# Nanobody variants against an Immunity protein 35 domain

The target is an Immunity protein 35 domain-containing protein from Streptomycetaceae.

Target sequence: MTRDEAVEAARAHLREVYGDGPPTIVMLPELSVEHDAAWAVRFDSQEHIDTGDITQAPMVRVVAVFKDGSFVGFPPSAYTTEQSKTWLATGQRPRKPF

Starting nanobody, numbered sequentially along the chain: QVQLVESGGGMVQPGGSLRLSCAASGFTFSTSSMSWVRRAPGKGPEWVSDIDHFLGYTYYADSVKGRFTISRDNAKNTLYLQMNSLKPEDTALYYCVKRAIGGGGMVFSWGQGTQVTVSS

Folding the sequences together gives this model.
């Protein structure tokens, strides 16, 4: 799975979540990161970019896109940074999500 | 209850450095996204920096990019802001802010702030 393919999968998911806005979704392919099992696809809102005001940003600004097609969506809010990194690398969810 | 206690402020000459700390308690720090917000005299709040808990992604206001670095230590429940190449326009009260999702949207919890004064 290429970066562009992961970005387009994330864009489709965000369109279902946010519709036509607001917030106005902007994909950030240059900030997106490949992990062993998934892409961490970065995005933001145009409103946050324009104003610098975090209250206009989405709470979650990353979409996990699994290379095997098993999952497209937000990282669980209960995951720590280490749990999120392990999940993106292996596909393994923590047994105690914290 | 959420407690956020900032420290490390003070008076410094232009070009100097300071490191702010925020000691957190009363919530699960390792799964909370955190921000630094400053309020300069006669101005509204400016969101200076943010760090998420998902992958540790950071955000910086354009006015501080390349000079300020946000970081966190989940083992010590502490948020940091390293401020280098300080300018007089960085003079402000700096707040540590917790971001969470509440019943009707995003909820913010604020510390009491630490003063940073940059003057010759």
């Amino acid at each position: 799975m290429t970066r562009d393919e992961a970005v387009e999968a994330a864009r489709a998911h965000l369109r279902e979540v946010y519709g036509d806005g607001p917030p106005t979704i902007v994909m950030l392919p240059e900030l997106s990161v490949e992990h062993d099992a998934a892409w961490a696809v970065r995005f933001d809102s145009q409103e946050h970019i324009d104003t610098g005001d975090i209250t206009q940003a989405p709470m979650v600004r990353v979409v996990a896109v699994f290379k095997d097609g098993s999952f497209v969506g937000f990282p669980p809010s209960a995951y720590t940074t280490e749990q999120s990194k392990t999940w993106l690398a292996t596909g393994q969810r923590p047994r105690k999500p914290f | 209850q959420v407690q956020l206690v900032e420290s490390g402020g003070g008076m410094v000459q232009p070009g100097g450095s300071l490191r702010l700390s925020c000691a957190a308690s009363g919530f699960t720090f390792s799964t909370s996204s955190m921000s630094w917000v400053r309020r300069a005299p006669g101005k509204g709040p400016e969101w200076v920096s943010d760090i998420d808990h998902f992958l540790g992604y950071t955000y910086y206001a354009d006015s501080v990019k390349g000079r300020f670095t946000i970081s966190r230590d989940n083992a010590k429940n502490t948020l940091y802001l390293q401020m280098n190449s300080l300018k007089p326009e960085d003079t402000a009260l700096y707040y540590c802010v917790k971001r969470a999702i509440g019943g009707g949207g995003m909820v913010f919890s604020w510390g009491q702030g630490t003063q940073v004064t940059v003057s010759s």

All structures and binding effects here are computed predictions, not measurements.

## Round 1: F54→L/Y59→F

Does the F54→L/Y59→F variant outperform the starting nanobody at binding? Yes, it is predicted to, and it becomes the incumbent.

In CDR2, L54 keeps the phenylalanine's contacts with target V60, S77 and S84 and adds target P75 and Y79. Binder F59 still lies against target H48 and now reaches G52 too. These gains may outweigh the contacts lost by binder W47 (to target D53 and T55) and L55 (to target K85), though this round cannot credit either change alone.

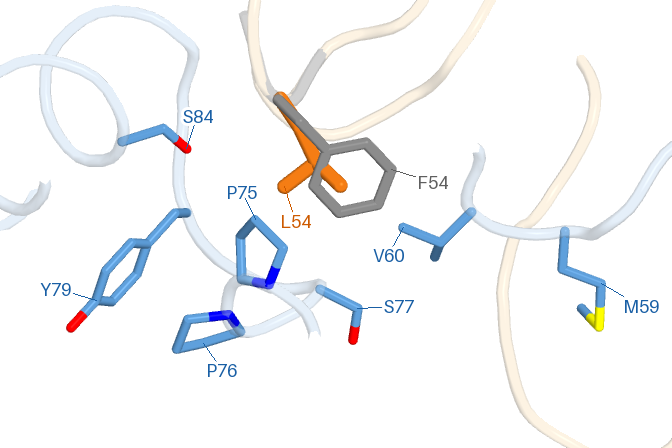
F54→L, with the old side chain gray, the new one orange, and target residues including V60, P75 and Y79 blue. In every panel, a dashed line is a polar contact in that particular model; the text follows the consensus of the predictions, so the two can differ.

## Round 2: L54→S

Assume L54→S is introduced. Is binding predicted to drop? Yes, it is predicted to drop, so L54 stays.

The leucine rests against target V60, P75, S77 and Y79, whereas the serine variant has no reliable bound structure. A small polar side chain probably cannot cover this partly hydrophobic patch.

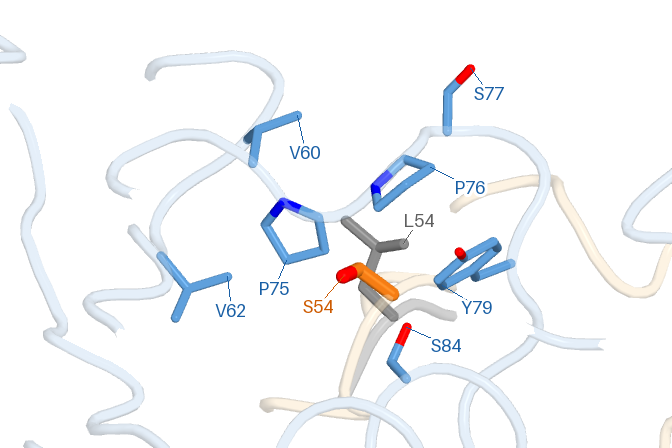
L54→S beside target V60, P75, S77 and Y79.

## Round 3: D50→L/H53→F

Is D50→L/H53→F positive, negative or null for affinity? Strongly negative, by prediction, and the incumbent stands.

In CDR2, D50 forms a salt bridge with target R61, while H53 hydrogen-bonds to the backbone of target S77 and, through its own backbone, to T81. The variant cannot be placed with confidence. Neither new side chain can make such polar bonds, so either loss could be responsible.

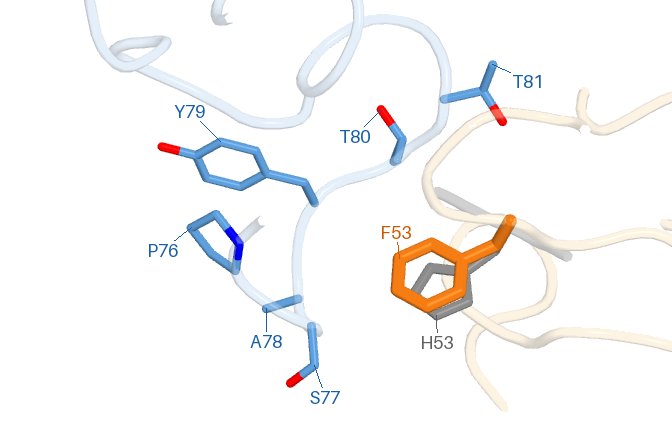
H53→F, laid onto the earlier design's pose, near target S77, Y79 and T81.

## Round 4: L55→Y

What happens to binding in the L55→Y variant? It is expected to fall sharply, so the change is dropped.

L55 in CDR2 fits against target V62 and the helical residues S84 and L88. With tyrosine, no dependable complex emerges. Its long, rigid ring may be too large for a space that suits leucine.

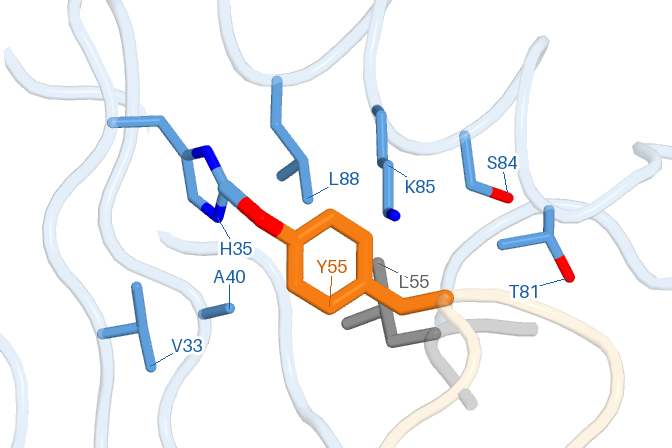
L55→Y among target V33, A40, S84 and L88.

## Round 5: D52→Q/M106→I

Is binding increased, decreased or unchanged by D52→Q/M106→I? Greatly decreased, as modelled, and neither change is kept.

D52 in CDR2 only grazes target T81, and M106 in CDR3 leans on target M59. How the variant sits is uncertain. Losing the aspartate might disturb the loop's shape, or branched isoleucine might fit less well than flexible methionine.

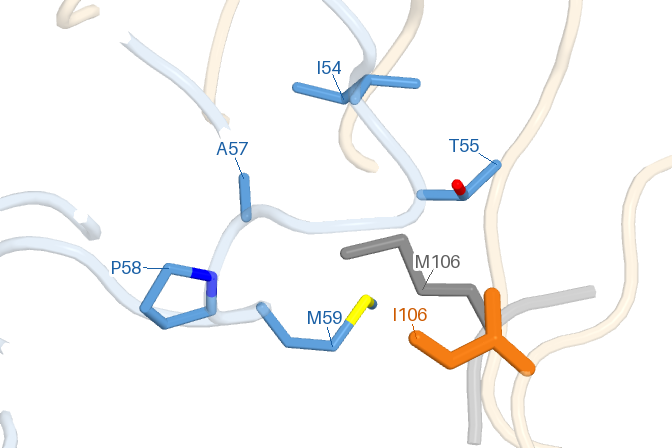
M106→I near target I54, T55 and M59.

## Round 6: T31→R/Y57→N

Does T31→R/Y57→N outperform the incumbent at binding? No, it is predicted to underperform badly and is set aside.

T31 in CDR1 brushes the target loop from A78 to T80, and Y57 in CDR2 lies on the target strand residues R42 and V62. The variant yields no trustworthy arrangement. Arginine could crowd the loop, and asparagine lacks a ring to cover the strands, but their effects cannot be separated.

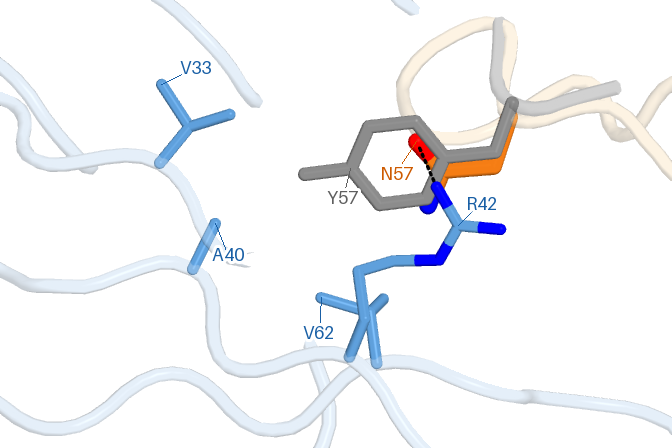
Y57→N beside target R42 and V62.

## Round 7: Y57→F/F59→Y

Suppose Y57→F/F59→Y is introduced. Is binding expected to drop? Yes, a drop is predicted, and the incumbent holds.

Binder F57 retains the tyrosine's contacts with target R42 and V62. Binder Y59, however, gives up target H48 and G52 and only skims R61, while binder R99 picks up target M59. The lost packing points toward position 59, although the missing hydroxyl at 57 could also matter.

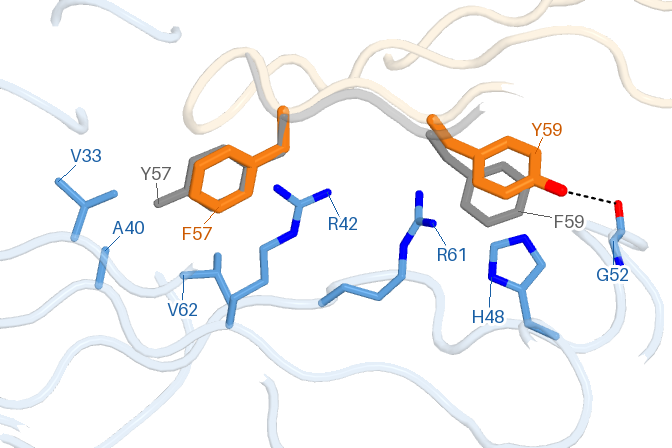
Y57→F/F59→Y with target R42, H48, G52, R61 and V62.

## Round 8: G102→T

Does G102→T rate as positive, negative or null for predicted affinity? Null, most likely, so the incumbent keeps G102.

Neither glycine nor threonine makes a lasting contact with the target from this CDR3 position, so the added side chain appears to have little to gain or disturb.

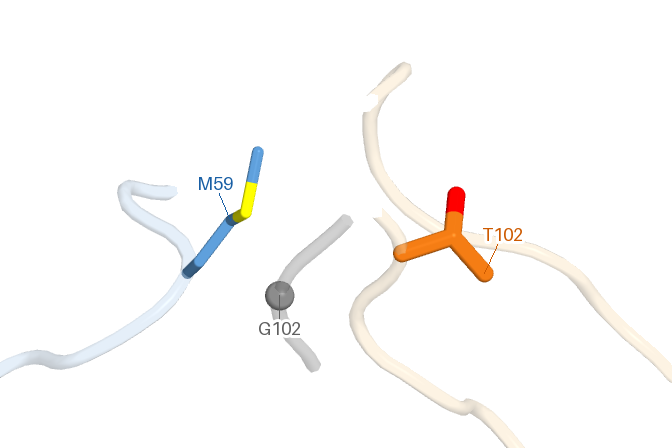
G102→T shown with target M59.

## Round 9: L55→F/Y57→R

What happens to binding with L55→F/Y57→R? It goes down steeply in the prediction, and both changes are discarded.

Binder L55 and Y57 share target V62, with L55 also meeting S84 and L88 and Y57 meeting R42. No convincing placement is found for the variant. Phenylalanine may crowd position 55, as tyrosine seems to, and arginine would bring a positive charge close to target R42.

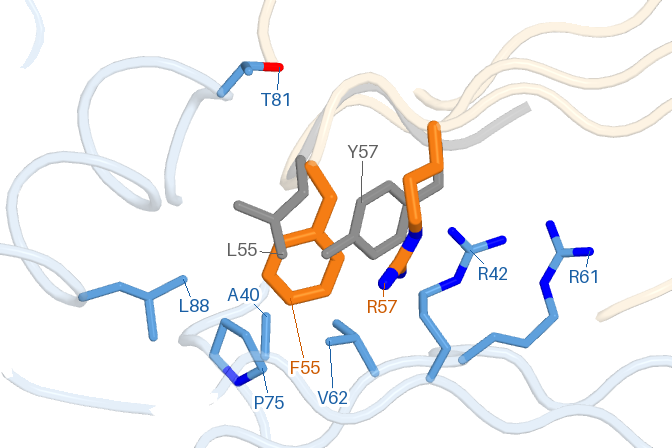
L55→F/Y57→R, laid onto the earlier design's pose, near target R42, V62 and L88.

## Round 10: L54→W/G56→N

Does L54→W/G56→N leave binding increased, decreased or unchanged? Increased, as computed, making this the new incumbent.

Binder W54 keeps the packing against target V60, P75 and S77 and the backbone bond to S84. It loses target Y79 but hydrogen-bonds to the backbone of P76, as an indole NH can and leucine's side chain cannot. Binder N56 hydrogen-bonds to target T81, which glycine hardly reaches, and binder T31 settles against target A78. Either change could supply the gain.

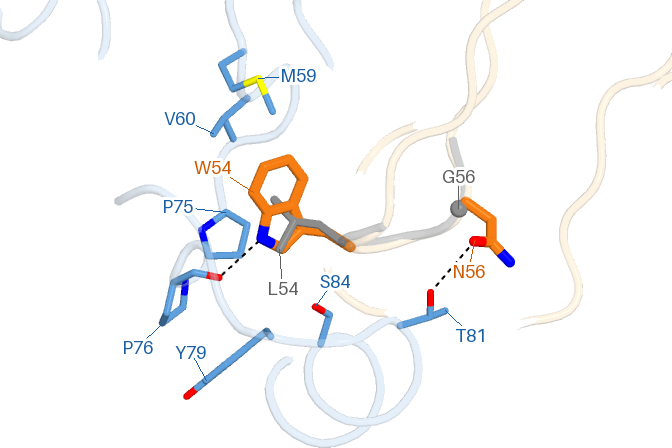
L54→W/G56→N with target V60, P75, P76 and T81.

## Round 11: R99→I

Does the R99→I variant outperform the incumbent? Yes, it is predicted to bind better, and it takes over.

R99 in CDR3 presses against target I54 but holds its positive charge near target R61. Isoleucine makes only glancing contact with target I54. Since the design improves despite less packing, relief of charge repulsion is the likely reason.

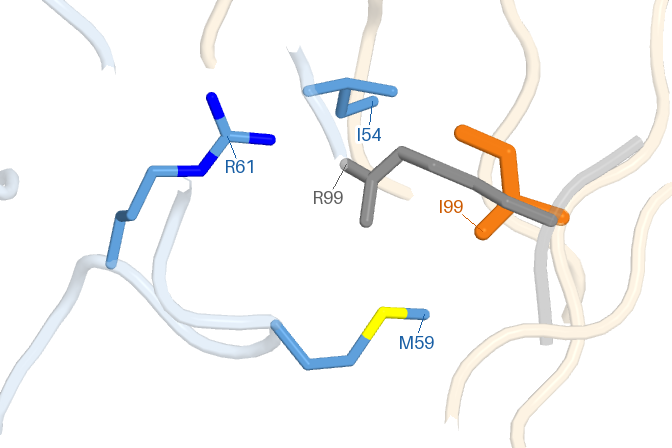
R99→I near target I54, M59 and R61.

## Round 12: W54→F

If W54→F is introduced, is binding predicted to drop? Yes, by a wide margin, so W54 remains.

Phenylalanine cannot make the tryptophan's hydrogen bond to the target P76 backbone. It keeps target P75 but shifts from V60 and S77 toward V62, S84 and L88, and its backbone bond moves from target S84 to T81. Binder L55 gains target K85, while binder F59 loses target I49. Tryptophan thus appears to help seat the whole of CDR2.

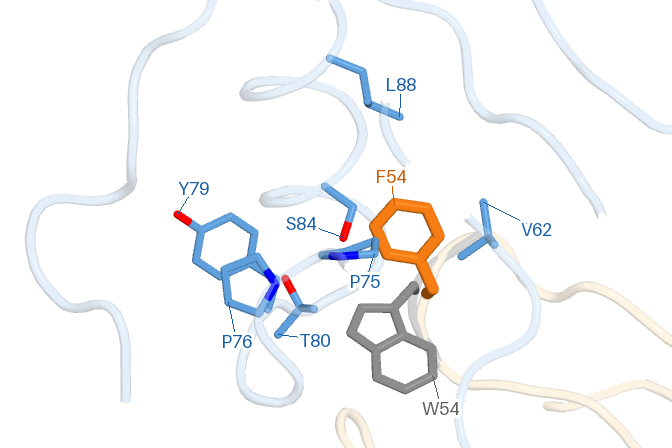
W54→F among target V62, P75, P76, S84 and L88.

## Round 13: D50→Y/L55→I

Is D50→Y/L55→I positive, negative or null for affinity? The prediction is heavily negative, and neither change goes forward.

In the incumbent, D50 touches target I54 and pairs with target R61, while L55 meets target L88. The variant's position on the target is unresolved. Tyrosine removes the charge and adds bulk, a plausible cause, but isoleucine's different branching may contribute.

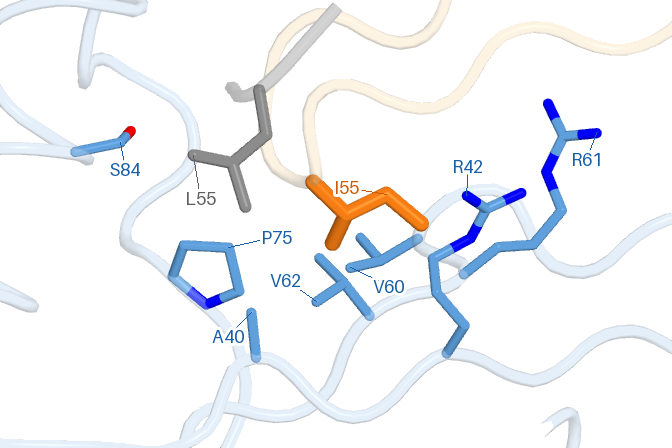
L55→I, laid onto the earlier design's pose, near target V62, P75 and S84.

## Round 14: W54→N

What becomes of binding in the W54→N variant? It is expected to fall a long way, leaving the incumbent in place.

The tryptophan spans target V60, P75 and S77, and without it no reliable complex is modelled here. Asparagine can donate a hydrogen bond but offers little nonpolar surface. Together with serine's result, this suggests the site needs hydrophobic bulk.

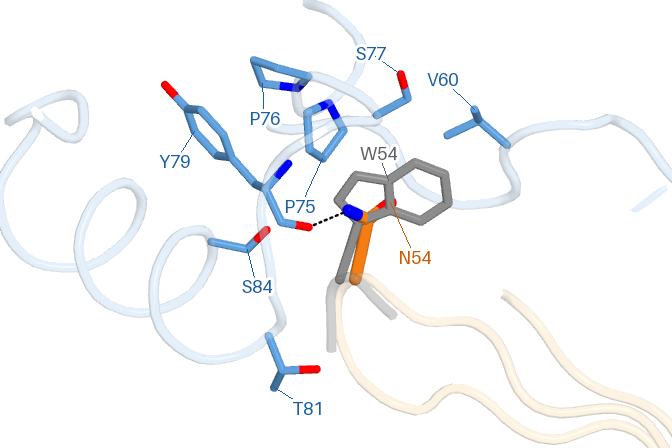
W54→N beside target V60, P75, P76 and S77.

## Round 15: Y57→D

Is binding increased, decreased or unchanged by Y57→D? Much decreased, by prediction, so Y57 is retained.

The tyrosine covers target R42 and V62, while the aspartate variant finds no clear binding position. An acid near an arginine might look attractive, but this spot seems to depend on a broad ring, and burying a charge beside valine is probably costly.

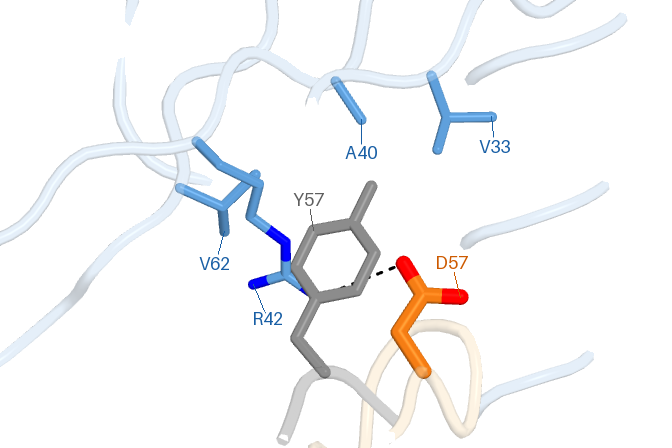
Y57→D near target A40, R42 and V62.

## Round 16: T31→Y

Does T31→Y beat the incumbent at binding? No, it is predicted to fall far short, and T31 stays.

Threonine and tyrosine both rest against target A78 and T80 from this CDR1 position. The contacts do not explain the large loss.

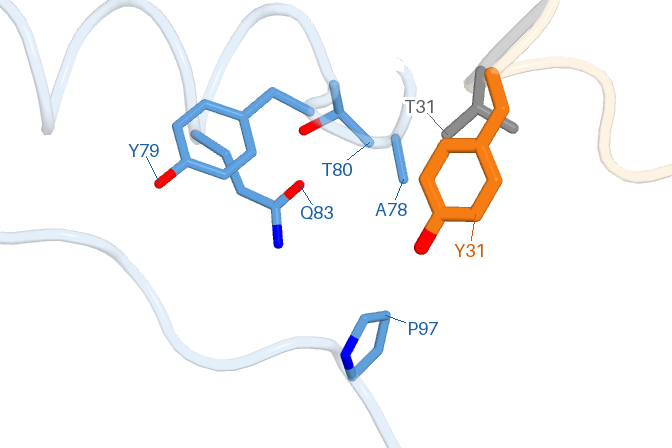
T31→Y beside target A78, Y79 and T80.

## Round 17: S33→N

Assume S33→N is introduced. Is binding predicted to drop? No, it is predicted to rise, and the variant becomes the incumbent.

S33 in CDR1 has no persistent contact with the target. Asparagine lies against target M59 and hydrogen-bonds to its backbone, and binder I99 now packs against target I54. The longer amide side chain probably bridges a gap that serine cannot.

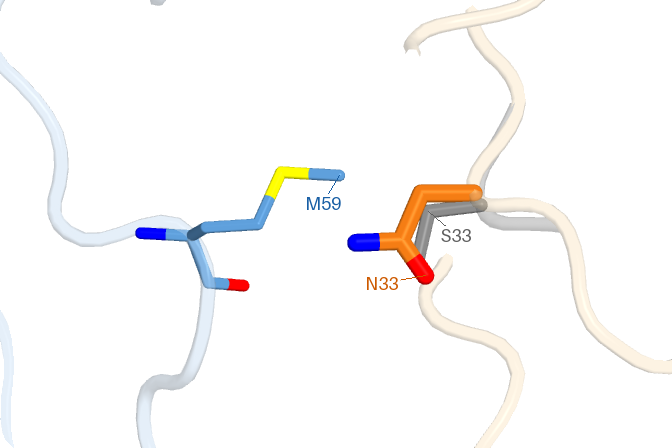
S33→N next to target M59.

## Round 18: F59→Y

Does F59→Y rate as positive, negative or null for affinity? Strongly negative, as modelled, so F59 is kept.

The binder's phenylalanine touches target H48, I49 and G52, whereas tyrosine retains only H48. The added hydroxyl seems to keep the ring from settling beside this helix. This isolated change supports a role for position 59 in rounds 1 and 7.

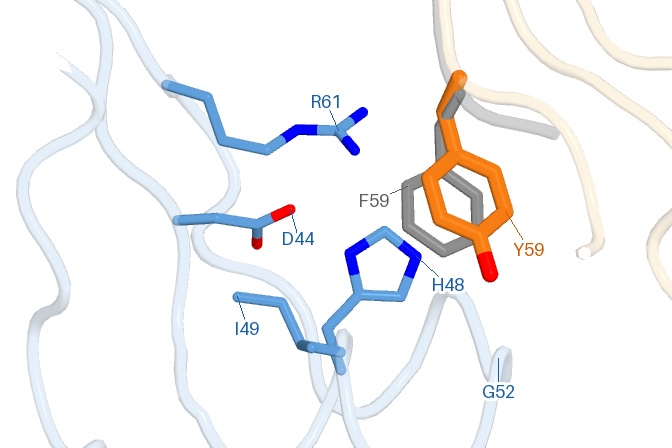
F59→Y with target H48, I49 and G52.

## The final design

The best design overall comes from round 17. It carries S33→N/F54→W/G56→N/Y59→F/R99→I and is predicted to bind far better than the start, with a confidently modelled interface.

Final sequence: QVQLVESGGGMVQPGGSLRLSCAASGFTFSTSNMSWVRRAPGKGPEWVSDIDHWLNYTFYADSVKGRFTISRDNAKNTLYLQMNSLKPEDTALYYCVKIAIGGGGMVFSWGQGTQVTVSS

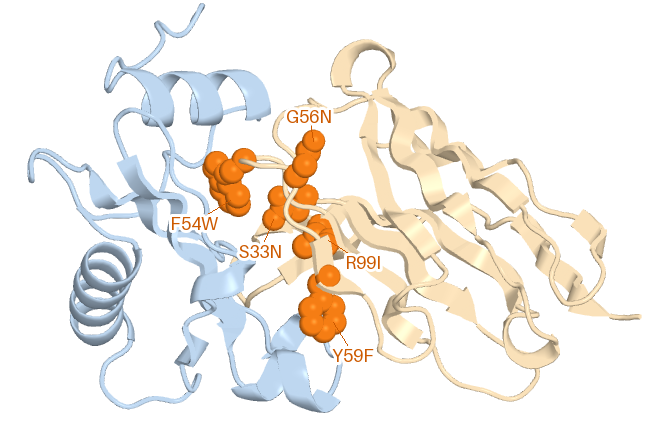
The final complex, with the target pale blue, the binder pale orange and side chains that differ from the start as orange spheres.

## What this target wants from a binder

The predictions favor an interface built on CDR2. Binder position 54 does best with tryptophan, which combines packing on target V60, P75 and S77 with a bond to the P76 backbone. Position 55 favors leucine, position 57 tyrosine over target R42 and V62, and position 59 phenylalanine against target H48 and I49.

Polar contacts accompany this packing. Binder D50 pairs with target R61, and binder H53 and N56 bond to target T81, though these positions are changed only alongside others. Outside CDR2, the predictions favor asparagine at 33 to reach the target M59 backbone and uncharged isoleucine at 99. Binder W47, I101, M106 and F108 add hydrophobic cover over target I54 and M59.

In the binder, the predictions argue against small polar residues at 54 or 57, phenylalanine in place of W54, aromatic rings at 55, tyrosine at 31 or 59, and a positive charge near target R61.